# Design review: a minibinder for a GreA/GreB C-terminal domain-containing protein

The target is the transcription elongation factor GreA/GreB C-terminal domain-containing protein from a Verrucomicrobiota bacterium.

Target sequence: MSRAFVREDVDPPERSGRKRSASGLPPGAVNYITARGAARLQAELAGSCAVGDKSERTTELKRILGSVKIVEPPDGSSKSVSFGATVSLRDPHDKTETHTIVGVDELDLEPDAVSWISPLGKALLASQLGDRITLEDGRTVKIVKIE

Starting binder: QRRRRRRARLRRRRERDEFIRIIIQIMQNMFRNLQALRARGGHGSARARALERELLANMQQVFRALLALQ

In silico complex, binder last:
């Protein structure tokens, strides 16, 4: 018995010094991904398959997409920060920055991405509109928008 | 030697058929996600509409990938 993906991975053993991603998640953590990120990875895998690509990236995409749990976007009415939200932060100098809380396998796909398991991501997920949080650089910022 | 060439052709055909099956499974998953997205909202927020548009664009890309293998 064989899975199609396993059959296509009968390449030489992975060489020393290369990372085989376990996505860097803590043990037992669910590999969340936004619907947006999942669709982007699905399109990438389909394109690789169309040209017969058997690279390590294609193998990794199959692994990622087999492991992720897709989270629907927030409905936009909540005052609580949730996975997939884009949060606007204002510093004491009235400068604004944005962060989008995403899964570990889509960090390169989102502008202003922050991992849901990072210190900042965890702090944001514990917060609501109007809350103040302290960033790792020492600035205290206020959450002024959640989208 | 003729047997080796025949086996290689059969292997390539099987590999192409497998890629087609993978792409079809992706399309099915994306259609399910689209249906779920549409079922959520009596109120299509701007964010929800943007997500649907991006999902449709990605589905179109997947469809083009399927056509390229046919």
């Amino acid at each position: 018995m064989s899975r199609a993906f396993v059959r296509e991975d009968v390449d030489p053993p992975e060489r020393s010094g290369r990372k085989r991603s376990a996505s860097g998640l803590p043990p037992g953590a669910v590999n969340y991904i936004t619907a947006r990120g999942a669709a982007r990875l699905q399109a990438e895998l389909a394109g690789s398959c169309a040209v017969g690509d058997k690279s390590e990236r294609t193998t990794e995409l199959k692994r990622i997409l087999g492991s992720v749990k897709i989270v629907e976007p927030p409905d936009g009415s909540s005052k609580s920060v949730s996975f997939g939200a884009t949060v606007s932060l204002r510093d004491p100098h009235d400068k604004t920055e944005t962060h989008t809380i995403v899964g570990v396998d889509e960090l390169d796909l989102e502008p202003d991405a922050v991992s849901w398991i990072s210190p900042l991501g965890k702090a944001l997920l514990a917060s609501q509109l109007g809350d103040r949080i302290t960033l790792e650089d020492g600035r205290t910022v206020k959450i002024v928008k959640i989208e | 030697q003729r047997r080796r060439r025949r086996r290689a052709r059969l292997r390539r055909r099987r590999e192409r058929d497998e890629f087609i099956r993978i792409i079809i499974q992706i399309m099915q998953n994306m259609f399910r996600n689209l249906q779920a997205l549409r079922a959520r909202g009596g109120h299509g927020s701007a964010r929800a509409r943007a997500l649907e548009r991006e999902l449709l664009a990605n589905m179109q890309q997947v469809f083009r990938a399927l056509l390229a293998l046919q």

All structures and outcomes described here are computed predictions, not experimental measurements.

## Trial 1: p.Met30Gln

With p.Met30Gln in helix 1, computed binding goes down sharply. Met30 rests against the target's Ala39 and Gln42, whereas the variant cannot be placed reliably. Glutamine is similar in length, so the likely problem is a polar amide where nonpolar packing is needed.

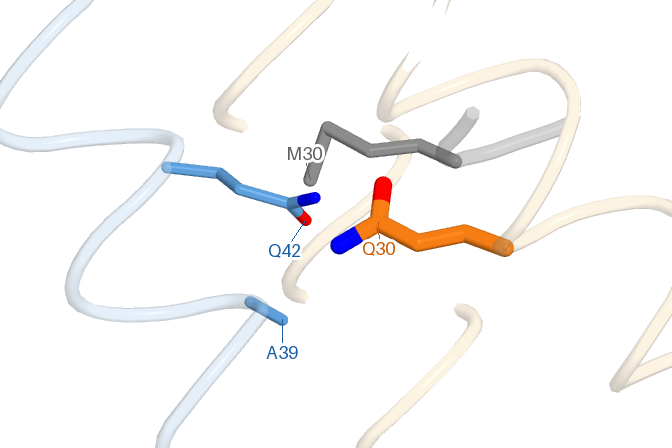
p.Met30Gln overlaid on the parent's pose, with the old side chain gray, the new one orange, and target Ala39 and Gln42 blue. Each close-up shows one of several predicted models, with close polar atoms joined by dashes; the description keeps to bonds found in a majority of the models.

## Trial 2: p.Glu54Ile

The helix 2 change p.Glu54Ile ranks far lower than the parent. Glu54 lies against target Arg36 and forms salt bridges with it and target Arg40. Isoleucine yields no dependable pose, plausibly because it offers these arginines neither charge nor hydrogen bonding.

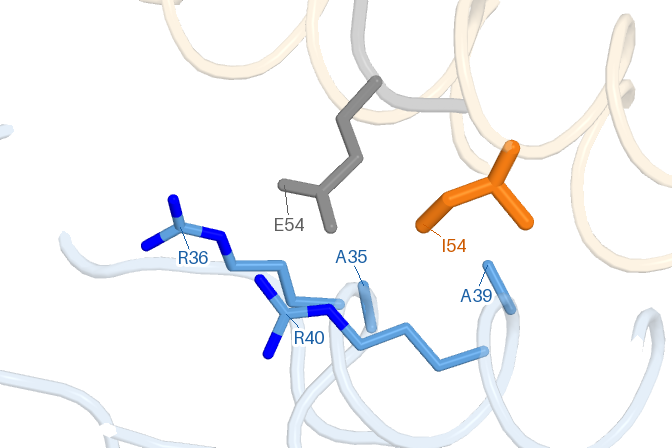
p.Glu54Ile overlaid on the parent's pose, beside target Arg36 and Arg40.

## Trial 3: p.Leu55Ile

Predicted affinity falls steeply with p.Leu55Ile in helix 2. Leu55 only grazes target Ala39, yet the variant's placement becomes uncertain. The contacts do not explain this, although isoleucine's branching near the backbone may disturb the binder's own packing.

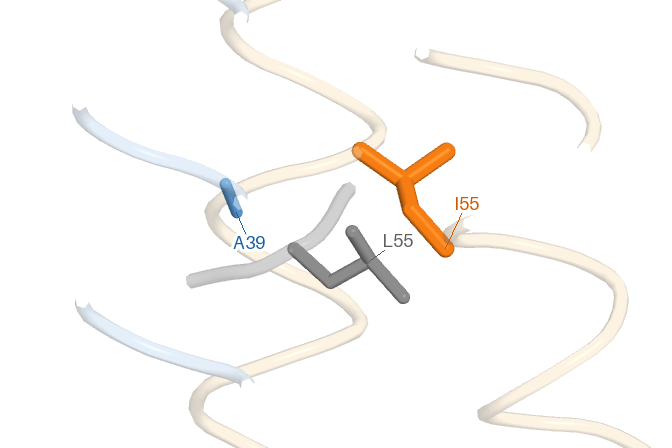
p.Leu55Ile overlaid on the parent's pose, near target Ala39.

## Trial 4: p.Arg47Lys

With p.Arg47Lys in helix 2, the modelled interface improves. Arg47 leans on Glu147, the last residue of the target sequence. Lysine keeps that contact and adds a hydrogen bond to its backbone, which the shorter side chain may be better placed to make. This variant becomes the parent.

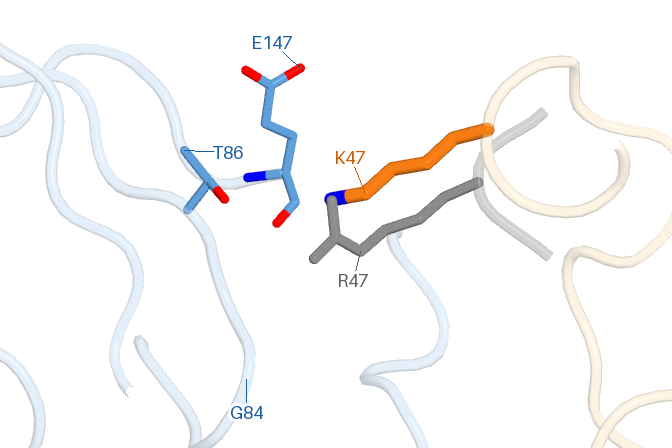
p.Arg47Lys with target Gly84, Thr86 and Glu147.

## Trial 5: p.Asn58Ile

The ranking hardly moves with p.Asn58Ile in helix 2. Asn58 meets target Ala39 and Ala43; isoleucine retains only Ala39, and binder Gln61 also loses Ala43. A more hydrophobic side chain may offset the reduced contact with this alanine-rich surface. The parent keeps Asn58.

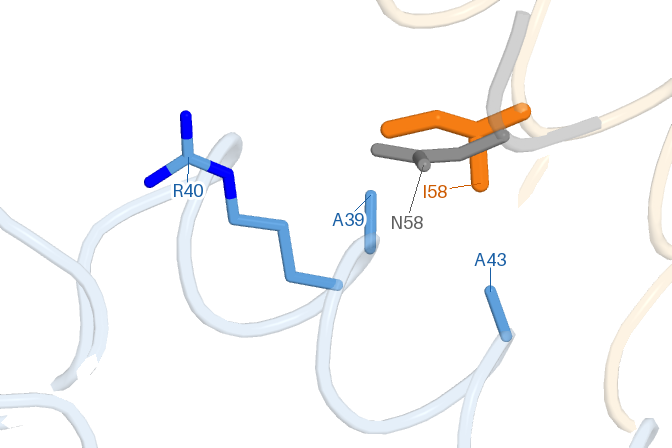
p.Asn58Ile with target Ala39, Arg40 and Ala43.

## Trial 6: p.Ala68Phe

Near the end of helix 2, p.Ala68Phe ranks far worse. Ala68 just brushes target Ala50, while phenylalanine meets target Pro27 in a shifted pose. Binder Ile22 and Ile23 lose target Cys49, and binder Met30 loses target Gln42. The bulky ring seems to gain its contact at the expense of helix 1 packing.

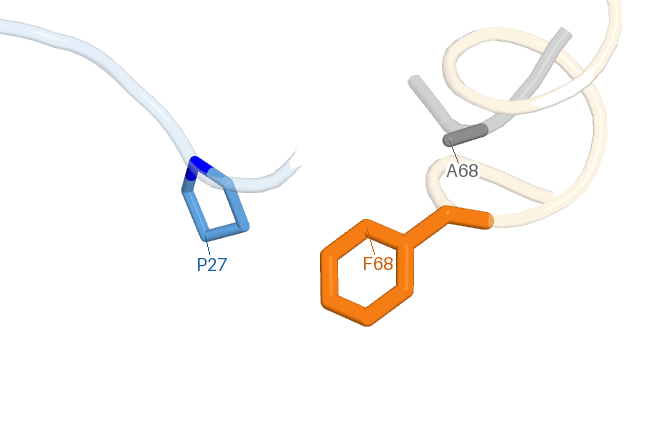
p.Ala68Phe with target Pro27, the parent overlaid on the new pose.

## Trial 7: p.Leu51Pro

The modelled interface deteriorates greatly with p.Leu51Pro. Leu51 sits against target Arg36 and Pro73, but proline makes no lasting contact and, lacking a backbone NH, probably distorts helix 2. Farther away, binder Phe19 loses target Gly52, and binder Ile22 and Ile23 lose target Cys49. Binder Arg40 gains packing against target Pro73, and binder Gln61 a hydrogen bond to the backbone of target Ala43, but these do not compensate.

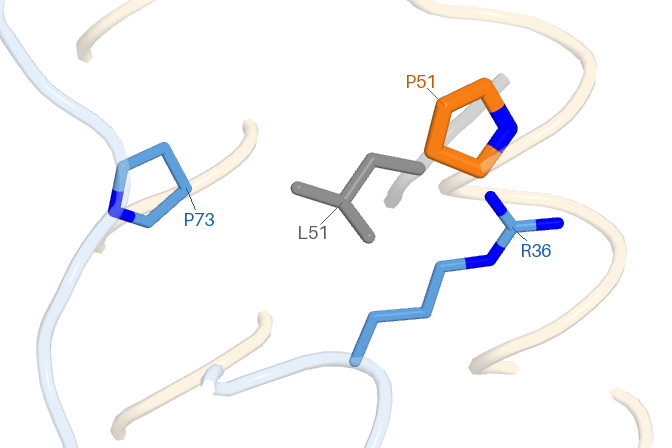
p.Leu51Pro with target Arg36 and Pro73.

## Trial 8: p.Phe19Trp

In helix 1, p.Phe19Trp sends computed binding down by a large margin. Both rings lie against target Cys49 and Gly52, so the contacts leave the result unexplained. The larger indole may fit poorly where the target helix gives way to a loop.

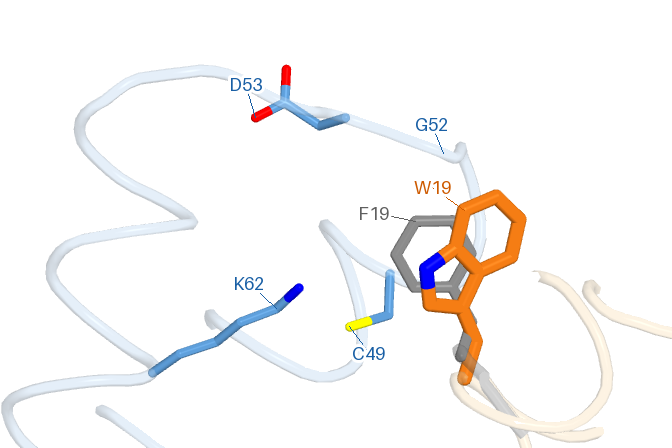
p.Phe19Trp with target Cys49, Gly52, Asp53 and Lys62.

## Trial 9: p.Ala68Glu

The p.Ala68Glu variant ranks far lower. Alanine's light touch on target Ala50 gives way to a complex with no trustworthy pose. As with phenylalanine, size may be the difficulty, here compounded by a charge beside a nonpolar residue.

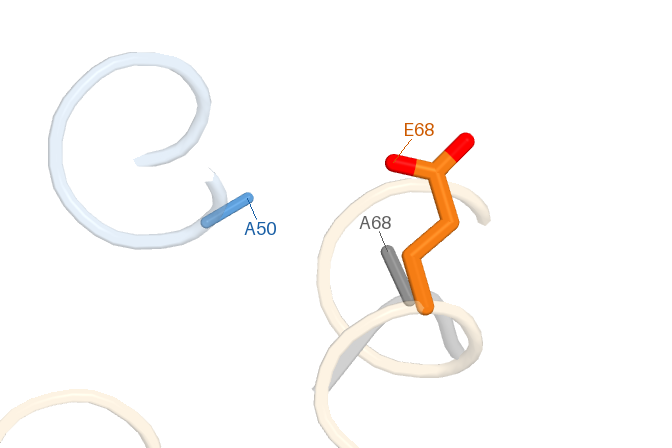
p.Ala68Glu overlaid on the parent's pose, near target Ala50.

## Trial 10: p.Phe19Asn

Predicted affinity rises with p.Phe19Asn. Asparagine gives up the ring's contact with target Gly52, but stays against target Cys49 and hydrogen-bonds to its backbone. Carbonyls near a helix end often lack partners, which may be why a small amide suits this spot better than either aromatic ring. The change joins Lys47 in the parent.

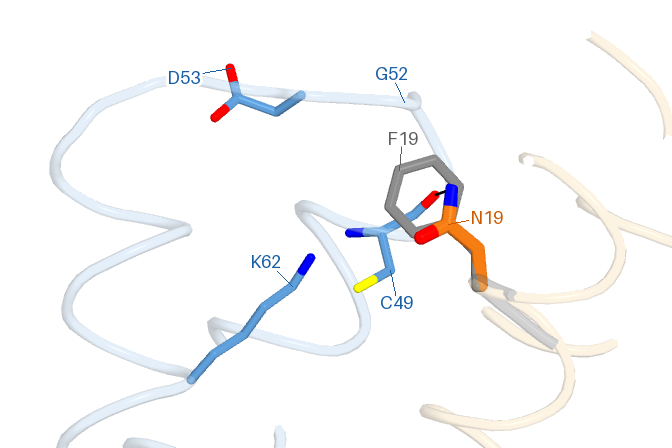
p.Phe19Asn with target Cys49, Gly52, Asp53 and Lys62.

## Trial 11: p.Asn33Ser

Computed binding holds about level with p.Asn33Ser in helix 1. A faint contact with target Ile70 becomes a faint one with target Glu72. Binder Ile22 and Ala36 pick up target Leu45 and Glu72, respectively, while binder Gln61 loses target Ala43. These shifts appear to cancel, and Asn33 stays.

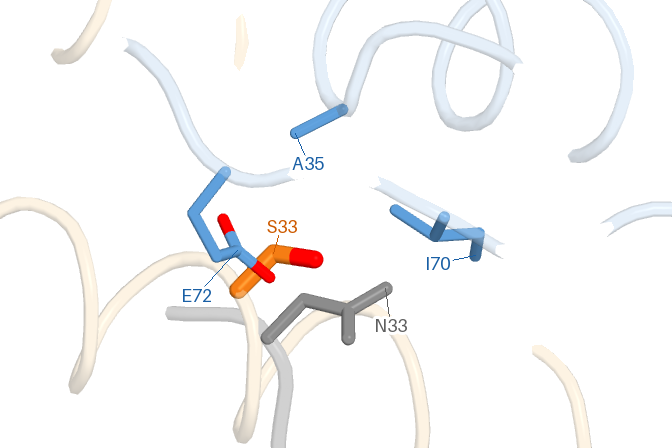
p.Asn33Ser with target Ala35, Ile70 and Glu72.

## Trial 12: p.Arg40Lys

On the binder's helix 1, p.Arg40Lys ranks about the same as the parent. Lysine preserves the packing against target Glu72 but drops arginine's hydrogen bond to the backbone of target Pro73, suggesting that this bond adds little. The change is not kept.

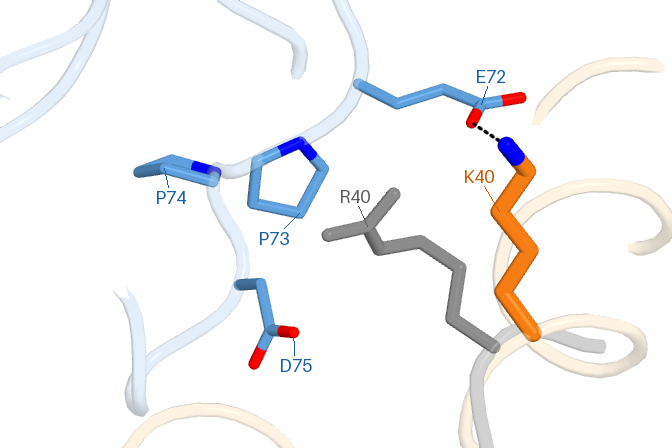
p.Arg40Lys with target Glu72, Pro73, Pro74 and Asp75.

## Trial 13: p.Glu54Gln

Predicted affinity is essentially unchanged by p.Glu54Gln. The salt bridges to target Arg36 and Arg40 disappear, as does binder Leu37's contact with target Pro73. Glutamine still rests on Arg36, however, and hydrogen-bonds to its side chain and backbone. Set beside the isoleucine result, this suggests that polar pairing matters more here than charge. The parent retains Glu54.

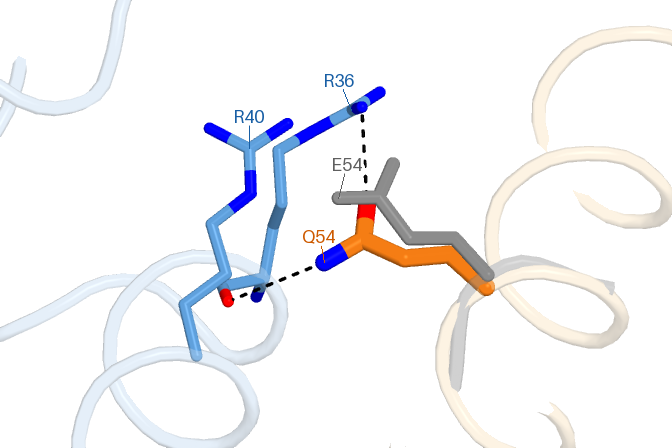
p.Glu54Gln with target Arg36 and Arg40.

## Trial 14: p.Leu55Ser

With p.Leu55Ser, the design ranks worse. In this parent Leu55 skims target Ala35, Arg36 and Ala39, and serine holds none of them. Binder Leu37, Arg40 and Asn58 also lose their packing against target Pro73, Glu72 and Ala39, respectively. Together with the isoleucine trial, this suggests that leucine's shape supports the surrounding interface.

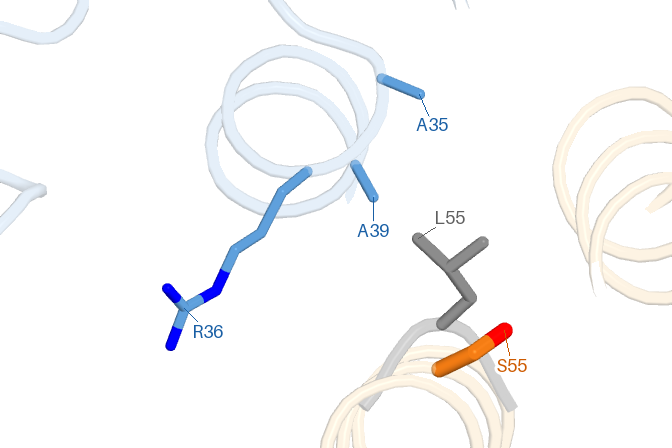
p.Leu55Ser with target Ala35, Arg36 and Ala39.

## Trial 15: p.Ala68Ser

The change p.Ala68Ser leaves the ranking much as it is. Ala68 has no persistent target contact in this parent, and serine only just reaches target Ala50. Its tolerance, unlike that of phenylalanine or glutamate, fits a preference for small side chains. Alanine remains.

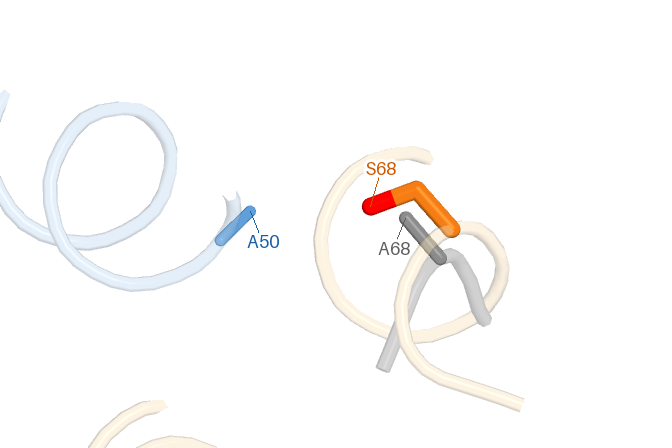
p.Ala68Ser with target Ala50.

## Trial 16: p.Ile23Pro

Computed binding goes far down with p.Ile23Pro. Ile23 covers target Ala46 and Cys49, and the variant has no reliable placement. Proline probably both removes this hydrophobic packing and bends the middle of helix 1.

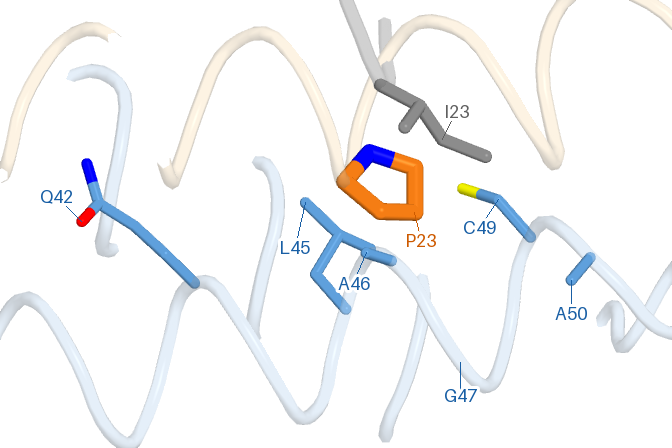
p.Ile23Pro overlaid on the parent's pose, with target residues including Ala46 and Cys49.

## Trial 17: p.Leu67Arg

In helix 2, p.Leu67Arg makes no appreciable difference to predicted affinity. Neither side chain keeps contact with the target, so the added charge probably faces solvent. The change is not carried forward.

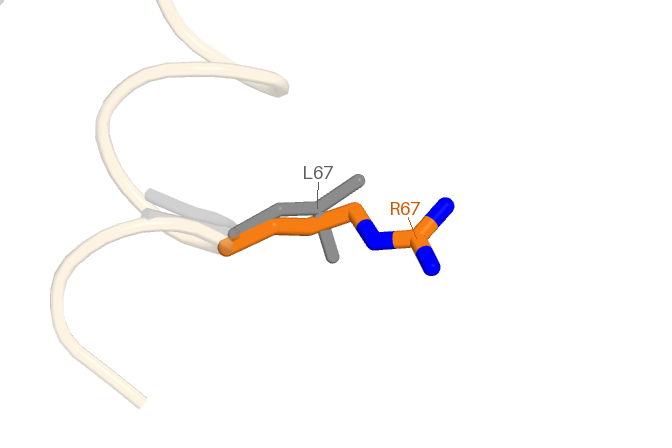
p.Leu67Arg, with no target residue near enough to draw.

## Trial 18: p.Leu37Phe

The helix 1 variant p.Leu37Phe ranks roughly level with the parent. Leucine and phenylalanine both lie against target Pro73, which suggests room for a ring but no benefit from it. Leu37 stays.

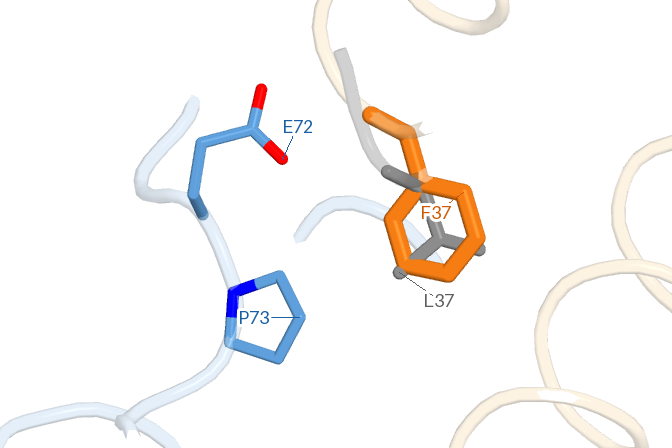
p.Leu37Phe with target Glu72 and Pro73.

## The resulting design

The best design carries p.Phe19Asn/p.Arg47Lys. It ranks far higher than the starting binder, and its interface is predicted with confidence.

Final binder: QRRRRRRARLRRRRERDENIRIIIQIMQNMFRNLQALRARGGHGSAKARALERELLANMQQVFRALLALQ

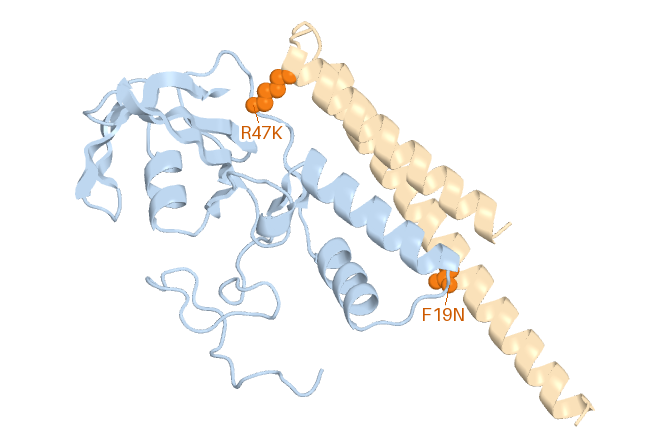
The whole final complex, with the target pale blue, the binder pale orange, and the side chains of p.Phe19Asn/p.Arg47Lys as orange spheres.

## What this target wants from a binder

The predictions favor mostly nonpolar packing along the target's alanine-rich helix, from Ala39 to Ala50. The binder supplies Ile22, Ile23, Ile26 and Met30 from helix 1, and Asn58, Gln61, Val62, Ala65 and Leu69 from helix 2. Of these, only positions 23, 30 and 58 are tested. Binder Leu51 and Leu37 extend the packing to target Pro73, and Leu55 appears to give structural support.

Around this core, the predictions favor side chains that hydrogen-bond to the target backbone: binder Asn19 to Cys49, and binder Lys47 to Glu147. Binder position 54 suits a polar partner for target Arg36, either glutamate or glutamine, and position 40 accepts arginine or lysine beside target Glu72. Binder Glu15 forms an untested salt bridge with target Lys54. The changes tried at binder positions 33, 37, 58 and 67 are tolerated without gain.

The predictions disfavor proline at binder positions 23 and 51, tryptophan at 19, glutamine at 30, isoleucine at 54, and isoleucine or serine at 55. They also favor keeping position 68 small, as alanine or serine rather than phenylalanine or glutamate.